# Reading a nanobody's interface with a truncated hemoglobin

The surface this nanobody covers, on a bacterial group III truncated hemoglobin, is formed mainly by two helical stretches and a short loop. It offers a nonpolar patch bordered by charged side chains. Nothing here is measured in a lab: structures and outcomes alike are computed predictions.

Target sequence: MSGASAPAHRGRDLDDRVEITEFVTRFYRAIAQDDQFHRYFHTIANVDWHAHTLDLADFWTAVLLGEPHQHAVETIEAHRWLHDTEPFDDNLFELWVEILDATLDGGWNGPMTESARRRGRGLAWAMAKRLTGHTPRRTP

Starting nanobody: QVQLVESGGGLVQAEGSLRLSCLVSGDIINIILLGWYRQAPGKQREFVARISIGGKTKYADSVRGRFTISKDNSKKTLYLQMGSLQPEDTAVYYCRLLSEYIYWGQGTQVTVSS

Modelled complex:
Amino acid sequence: MSGASAPAHRGRDLDDRVEITEFVTRFYRAIAQDDQFHRYFHTIANVDWHAHTLDLADFWTAVLLGEPHQHAVETIEAHRWLHDTEPFDDNLFELWVEILDATLDGGWNGPMTESARRRGRGLAWAMAKRLTGHTPRRTP
Amino acid sequence: QVQLVESGGGLVQAEGSLRLSCLVSGDIINIILLGWYRQAPGKQREFVARISIGGKTKYADSVRGRFTISKDNSKKTLYLQMGSLQPEDTAVYYCRLLSEYIYWGQGTQVTVSS
Repeated sequence: MSGASAPAHRGRDLDDRVEITEFVTRFYRAIAQDDQFHRYFHTIANVDWHAHTLDLADFWTAVLLGEPHQHAVETIEAHRWLHDTEPFDDNLFELWVEILDATLDGGWNGPMTESARRRGRGLAWAMAKRLTGHTPRRTP
Repeated sequence: QVQLVESGGGLVQAEGSLRLSCLVSGDIINIILLGWYRQAPGKQREFVARISIGGKTKYADSVRGRFTISKDNSKKTLYLQMGSLQPEDTAVYYCRLLSEYIYWGQGTQVTVSS
């Protein structure tokens, strides 16, 4: 009886692999459906969605929970061939961040959720700088 | 299942105003973005405005300051208030809902005469 009612349930946070996997699933499926991203996923990259979702869950788990993972530079360079085929523009990176924010706002709350928001923006801006030579000029 | 039905289009004179509505029916979970797109004759469909589930808005540069997107969750309705309309705004306007799936309405015609 004691203590059972004292700890308040915190909202859902991105603090374990199950939650991170659900976030990844929602986020990247929304990305893949969007008109601006669809060409990269369907026409150019021919993505295996099951395998890609697992890779992305591993990546985000490493970023948020500190597990071994692919280095951020390696992740950015894995996208260079897509950029070389059809150049990314600032609007694409901005949209990516907007969908990230909206996905997080729709399902999660807490310190790890805010960490995901910050780190996702950081990754998007780092990728923009490394692939295009500049960061997006417009911020939300 | 999920359907988007636009209404409120029509013929209006330049500098006029019009309000589009998009009724969302069906059981929808995990909504991420709601938005308006438009397609003028002979052109590709283009982004007009979007609103996130958390209420953040974004507008195409060509409509910023003239159009306002909003939503009413209790009525399951997305709105586009269009002001200071110009002939270049003539298009079929489409409602779009982004979740883990994408849904489009069938469109409503807006015609702005000189």

Numbering runs sequentially along each chain, without an antibody numbering scheme. At the outset, the binder's I32, L33 and L98 lie against the target's A30, I99 and A102, while binder R50, K58 and R96 form salt bridges with target E98, E94 and D34, respectively. Every substitution is in the binder, and each variant is compared with the working design, the best one so far.

## CDR3 and its neighboring loops

Is the S99G variant predicted to be a weaker or stronger partner for the target? Stronger, it appears, and it becomes the working design. In CDR3, serine only grazes target A30, and glycine grazes both A30 and Q33. Binder I53 also gains contact with target A102. Glycine's flexibility may let the loop settle more comfortably.

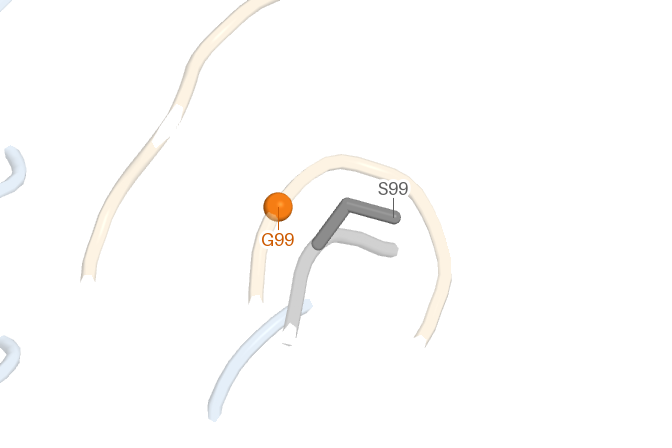
Close-up of S99G, with the old side chain gray and the new one orange; target residues, blue in these views, are too distant to appear here. Each close-up shows one of several predicted models, with close polar atoms joined by dashes; the text counts only contacts that most of the models share.

Is D27E+L98N+G99L predicted to strengthen or weaken binding? To weaken it greatly, so it is set aside. The variant cannot be placed reliably on the target. Binder D27, in CDR1, has no lasting contact to lose, but L98 rests against target A30 and I99, a nonpolar spot that probably suits asparagine poorly. With all these changes made together, the blame cannot be assigned.

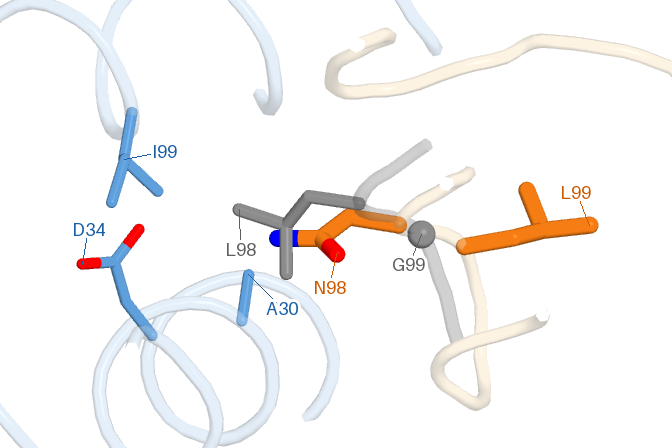
L98N and G99L, shown with target A30, D34 and I99.

Is G54Y+R96Q+Y101F a neutral change for predicted binding? No, it is highly detrimental and is dropped. No dependable binding arrangement emerges. In the working design, binder G54 in CDR2 skims target D105, and Y101 skims R29 and Q33. Uncharged glutamine cannot reproduce the salt bridge from binder R96 to target D34, a plausible cause that this combination does not isolate.

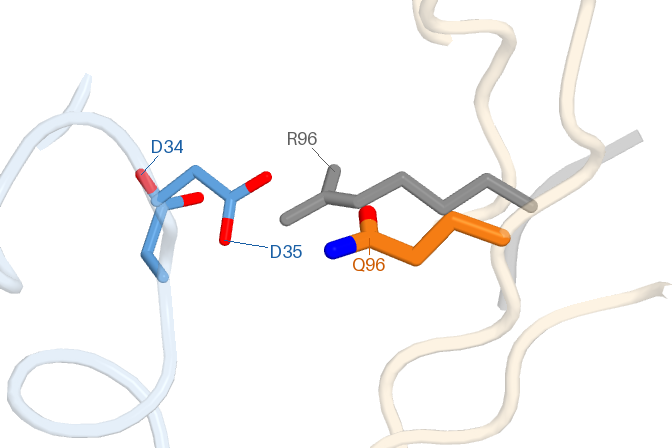
R96Q, shown with target D34 and D35.

What is the expected effect of I32S on binding? It is expected to diminish binding sharply, and isoleucine stays. This CDR1 side chain nestles against target I99 and A102, whereas the serine variant finds no convincing fit. A small, polar residue presumably leaves that nonpolar patch poorly covered.

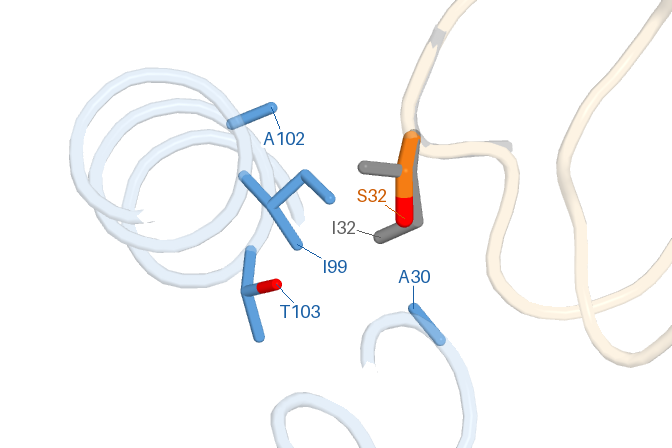
I32S laid onto the earlier design's pose, with target A30, I99, A102 and T103.

Does D27E+I28Y+I102T make the modelled binder hold the target more tightly? No, far less tightly, and it is discarded. Its position on the target becomes uncertain. Binder D27 and I28 have no regular target partners, while I102 in CDR3 leans on target Q33. Threonine's smaller nonpolar surface could matter, as could a bulky tyrosine reshaping CDR1.

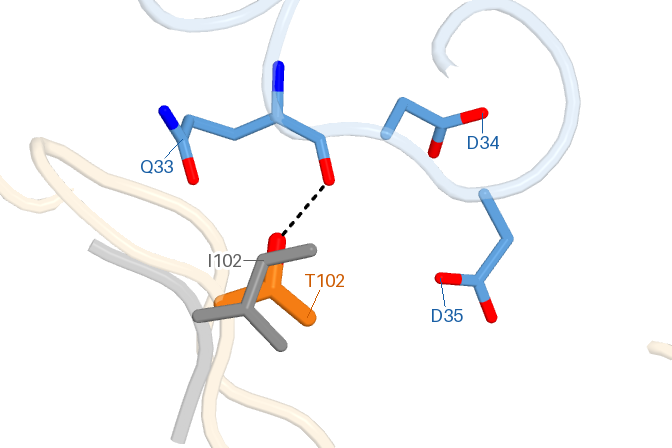
I102T, shown with target Q33, D34 and D35.

## CDR1 and the charged border

Is the I28V variant a weaker or stronger partner in the predictions? Stronger, and it becomes the working design. Neither isoleucine nor the slightly smaller valine makes lasting contact with the target from this CDR1 position, so the contacts do not explain the gain.

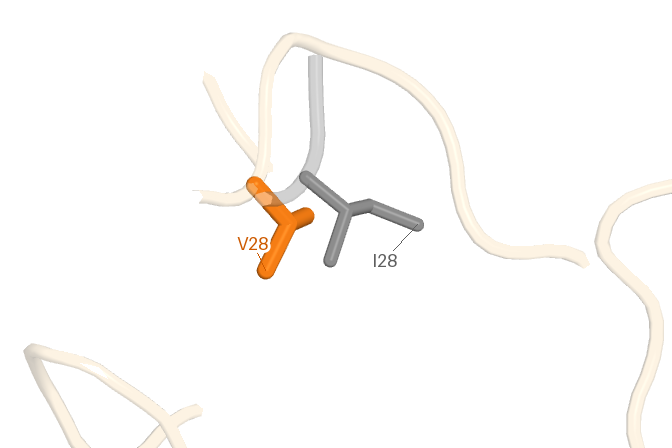
I28V, with no target residue near enough to be drawn.

Is L34E+K58R+I102L predicted to strengthen or weaken binding? To strengthen it, and all three substitutions are carried forward. Binder position 34 stays out of steady contact, and L102 brushes target Q33 and D35 just as isoleucine does. In CDR2, K58's salt bridge to target E94 gives way to a light touch from arginine on E98.

Elsewhere, binder L33 gains contact with target E98, I53 reaches D105, and K56 forms a salt bridge with D105. A better fit along this acidic helix may account for the gain, though no single substitution can take the credit.

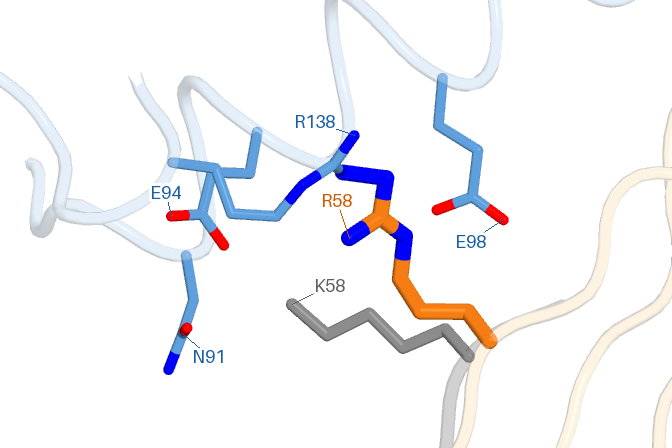
K58R, shown with target N91, E94, E98 and R138.

Is N30S a neutral change for predicted binding? Yes, roughly neutral, and the working design keeps asparagine. In CDR1, N30 lies against target R26 and hydrogen-bonds to it, while serine hardly reaches it. Contacts from binder I32 to target I99 and from I53 to A102 also fade. The unchanged outcome suggests that the hydrogen bond is dispensable.

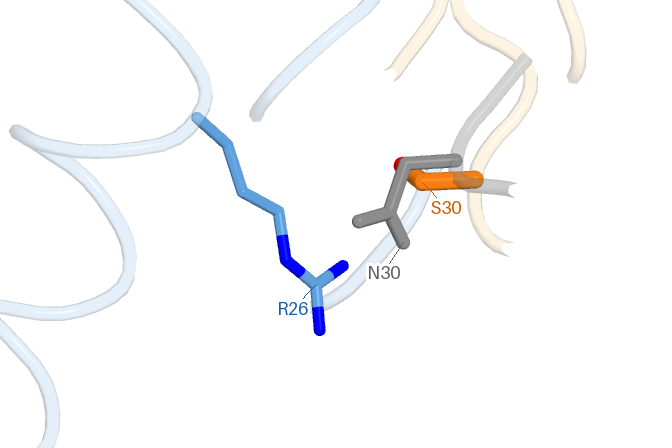
N30S, shown with target R26.

## The nonpolar patch and its surroundings

What is the expected effect of L98A on binding? A large loss, so leucine stays. In the working design, this CDR3 leucine fits against target A30, Q33, D34 and I99, and alanine keeps none of those contacts. Other parts of the interface shift: binder I32 and L33 gain contact with target A102 and R50 with E98, while N30, I32 and I53 lose contact with R26, I99 and A102, respectively. Alanine seems too short to fill the site.

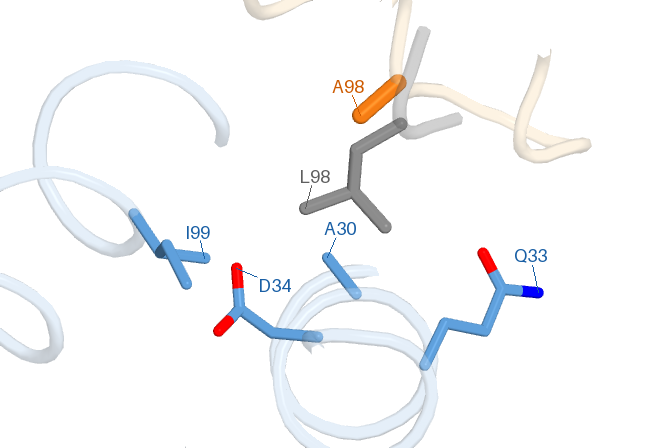
L98A, shown with target A30, Q33, D34 and I99.

Does L98V give a tighter predicted grip on the target? No, a much looser one, and it is rejected. The variant has no trustworthy placement. Valine is nonpolar, but it is shorter than leucine and branches closer to the backbone. Taken with alanine, it suggests that the site beside target A30 and I99 needs leucine's reach and shape.

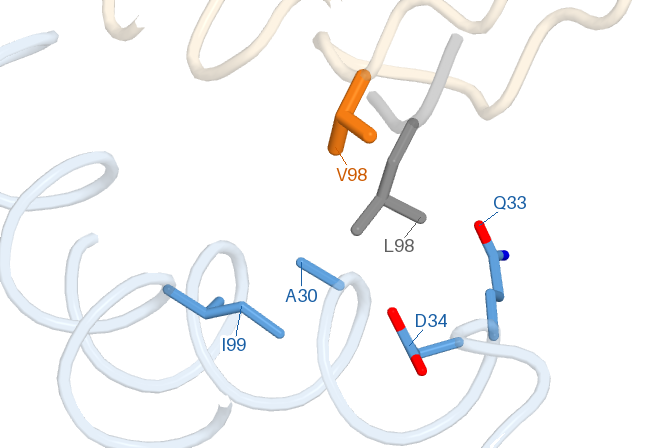
L98V, shown with target A30, Q33, D34 and I99.

Is the N30L+L98G+G99W variant a weaker or stronger partner in the predictions? Much weaker, and it is dropped. How it would sit on the target is unresolved. Leucine cannot make binder N30's side-chain hydrogen bond to target R26, glycine removes the L98 side chain, and tryptophan adds bulk near target A30. Losing L98 is a likely contributor given the single substitutions there, but the other effects cannot be separated.

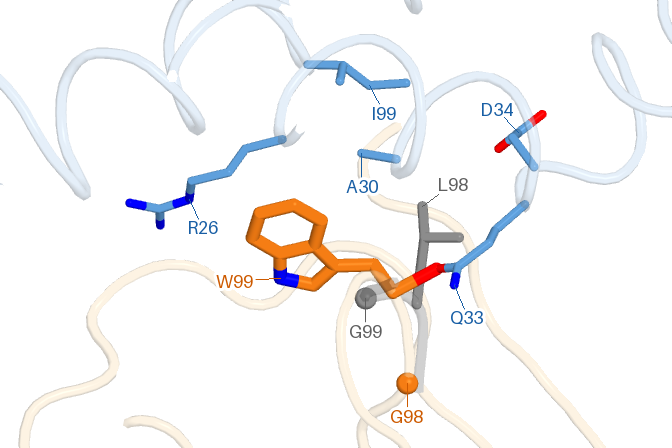
L98G and G99W, shown with target R26, A30, Q33, D34 and I99.

Is L33R+R58H+R96K predicted to strengthen or weaken binding? To weaken it severely, so none is kept. No credible complex emerges. In the working design, binder L33 presses against target E98, R58 lightly touches it, and R96 forms salt bridges with D34 and D35. Lysine keeps the charge but lacks arginine's broad hydrogen-bonding tip, and arginine at 33 brings charge near the nonpolar patch. Either might hurt, as might the shorter histidine.

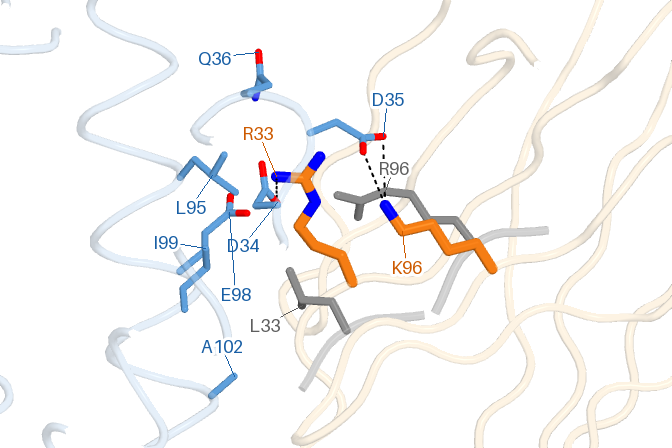
L33R and R96K, shown with target D34, D35, Q36, L95, E98, I99 and A102.

## The CDR3 edge and CDR1

Is L102H a neutral change for predicted binding? No, it is very detrimental, and leucine stays. Binder L102 only brushes target Q33 and D35, yet with histidine the nanobody has no well-defined position. A polar ring might seem suited to those neighbors, and such light contacts do not explain so large a loss.

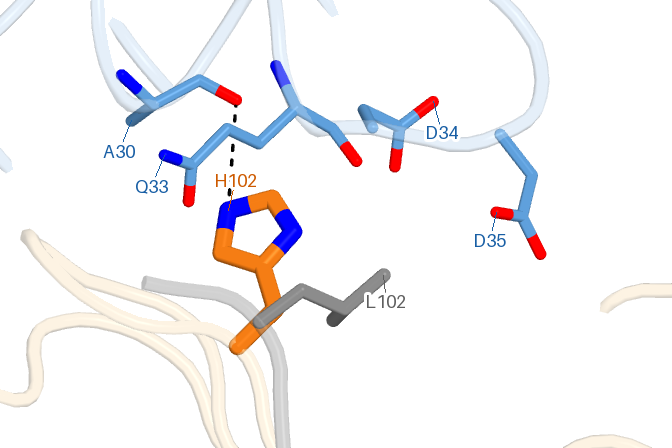
L102H, shown with target A30, Q33, D34 and D35.

What is the expected effect of L102F on binding? A steep decline, so it too is set aside. Leucine's glancing contacts with target Q33 and D35 are again replaced by an uncertain fit. Phenylalanine is nonpolar, so the difficulty it shares with histidine may be the rigid, flat ring.

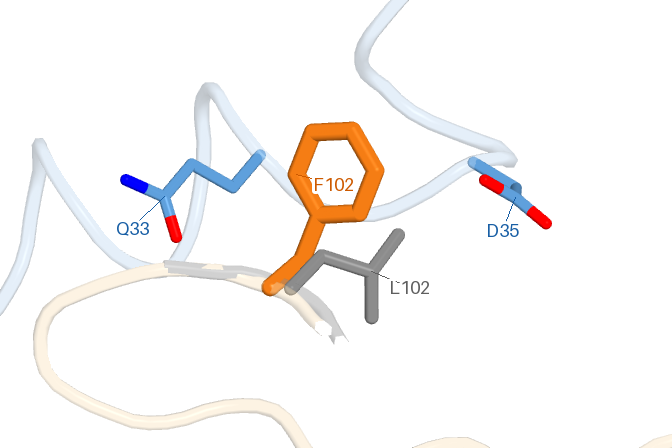
L102F, shown with target Q33 and D35.

Does I29P+I31V+I32L make the modelled binder hold on more tightly? Yes, and this CDR1 variant becomes the working design. Binder positions 29 and 31 have no steady target contact before or after. At 32, isoleucine lies against target I99 and T103, whereas leucine lies against A102.

Binder I53 trades target D105 for G106, N30 loses its close fit against R26, and L98 loses contact with A30. Proline may stiffen the loop while leucine keeps position 32 nonpolar, but their contributions are not isolated.

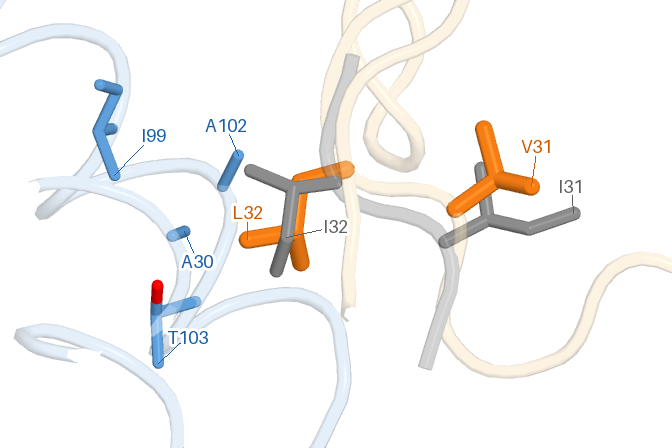
I32L and I31V, shown with target A30, I99, A102 and T103.

With this revised CDR1, is the L102F variant predicted to be a weaker or stronger partner? Far weaker, and leucine is retained. This time the ring settles against target Q33, where leucine only skims Q33 and D35, and binder R58 gains contact with E94. However, binder L98 loses its contact with Q33. The ring may disturb how CDR3 sits, which would also fit the earlier losses with rings here.

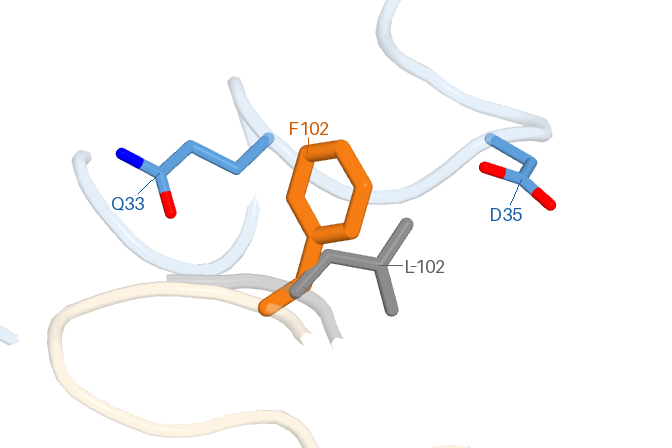
L102F in the design with the revised CDR1, shown with target Q33 and D35.

## What this target wants from a binder

The best design overall combines I28V+I29P+I31V+I32L+L34E+K58R+S99G+I102L. Its interface is modelled with confidence, and it is predicted to bind far better than the starting nanobody.

Final nanobody: QVQLVESGGGLVQAEGSLRLSCLVSGDVPNVLLEGWYRQAPGKQREFVARISIGGKTRYADSVRGRFTISKDNSKKTLYLQMGSLQPEDTAVYYCRLLGEYLYWGQGTQVTVSS

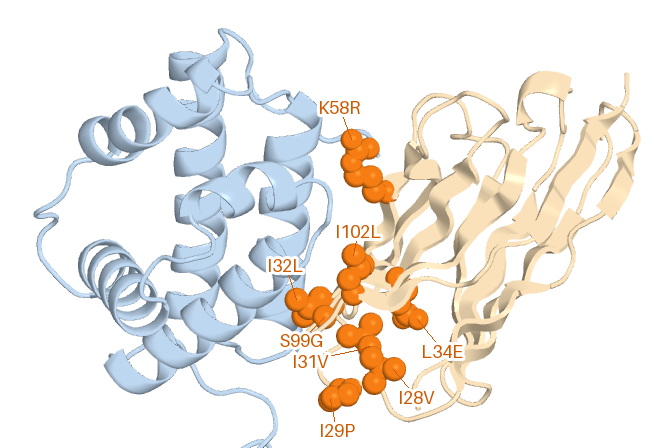
The final complex, with the target pale blue, the binder pale orange and side chains that differ from the start as orange spheres.

The predictions favor sizable aliphatic side chains over the target's nonpolar patch. Binder L98 against target Q33, D34 and I99 has the clearest support, since both alanine and valine do much worse. Binder position 32 suits isoleucine or leucine near target A102, and I53 extends the cover to G106.

Around that patch, the favored design matches charges. Binder R96 pairs with target D34 and D35, R50 with E98, R58 with E94 and E98, and E100 with R29. Binder K56 pairs with D105, although it also lies near the like-charged R117 and R121. None of these pairings is tested by a single substitution.

The predictions also favor glycine over serine at binder position 99 and valine over isoleucine at 28, while the hydrogen bond from N30 appears optional. They argue against shortening L98, putting a small polar residue at 32, or placing a histidine or phenylalanine ring at 102.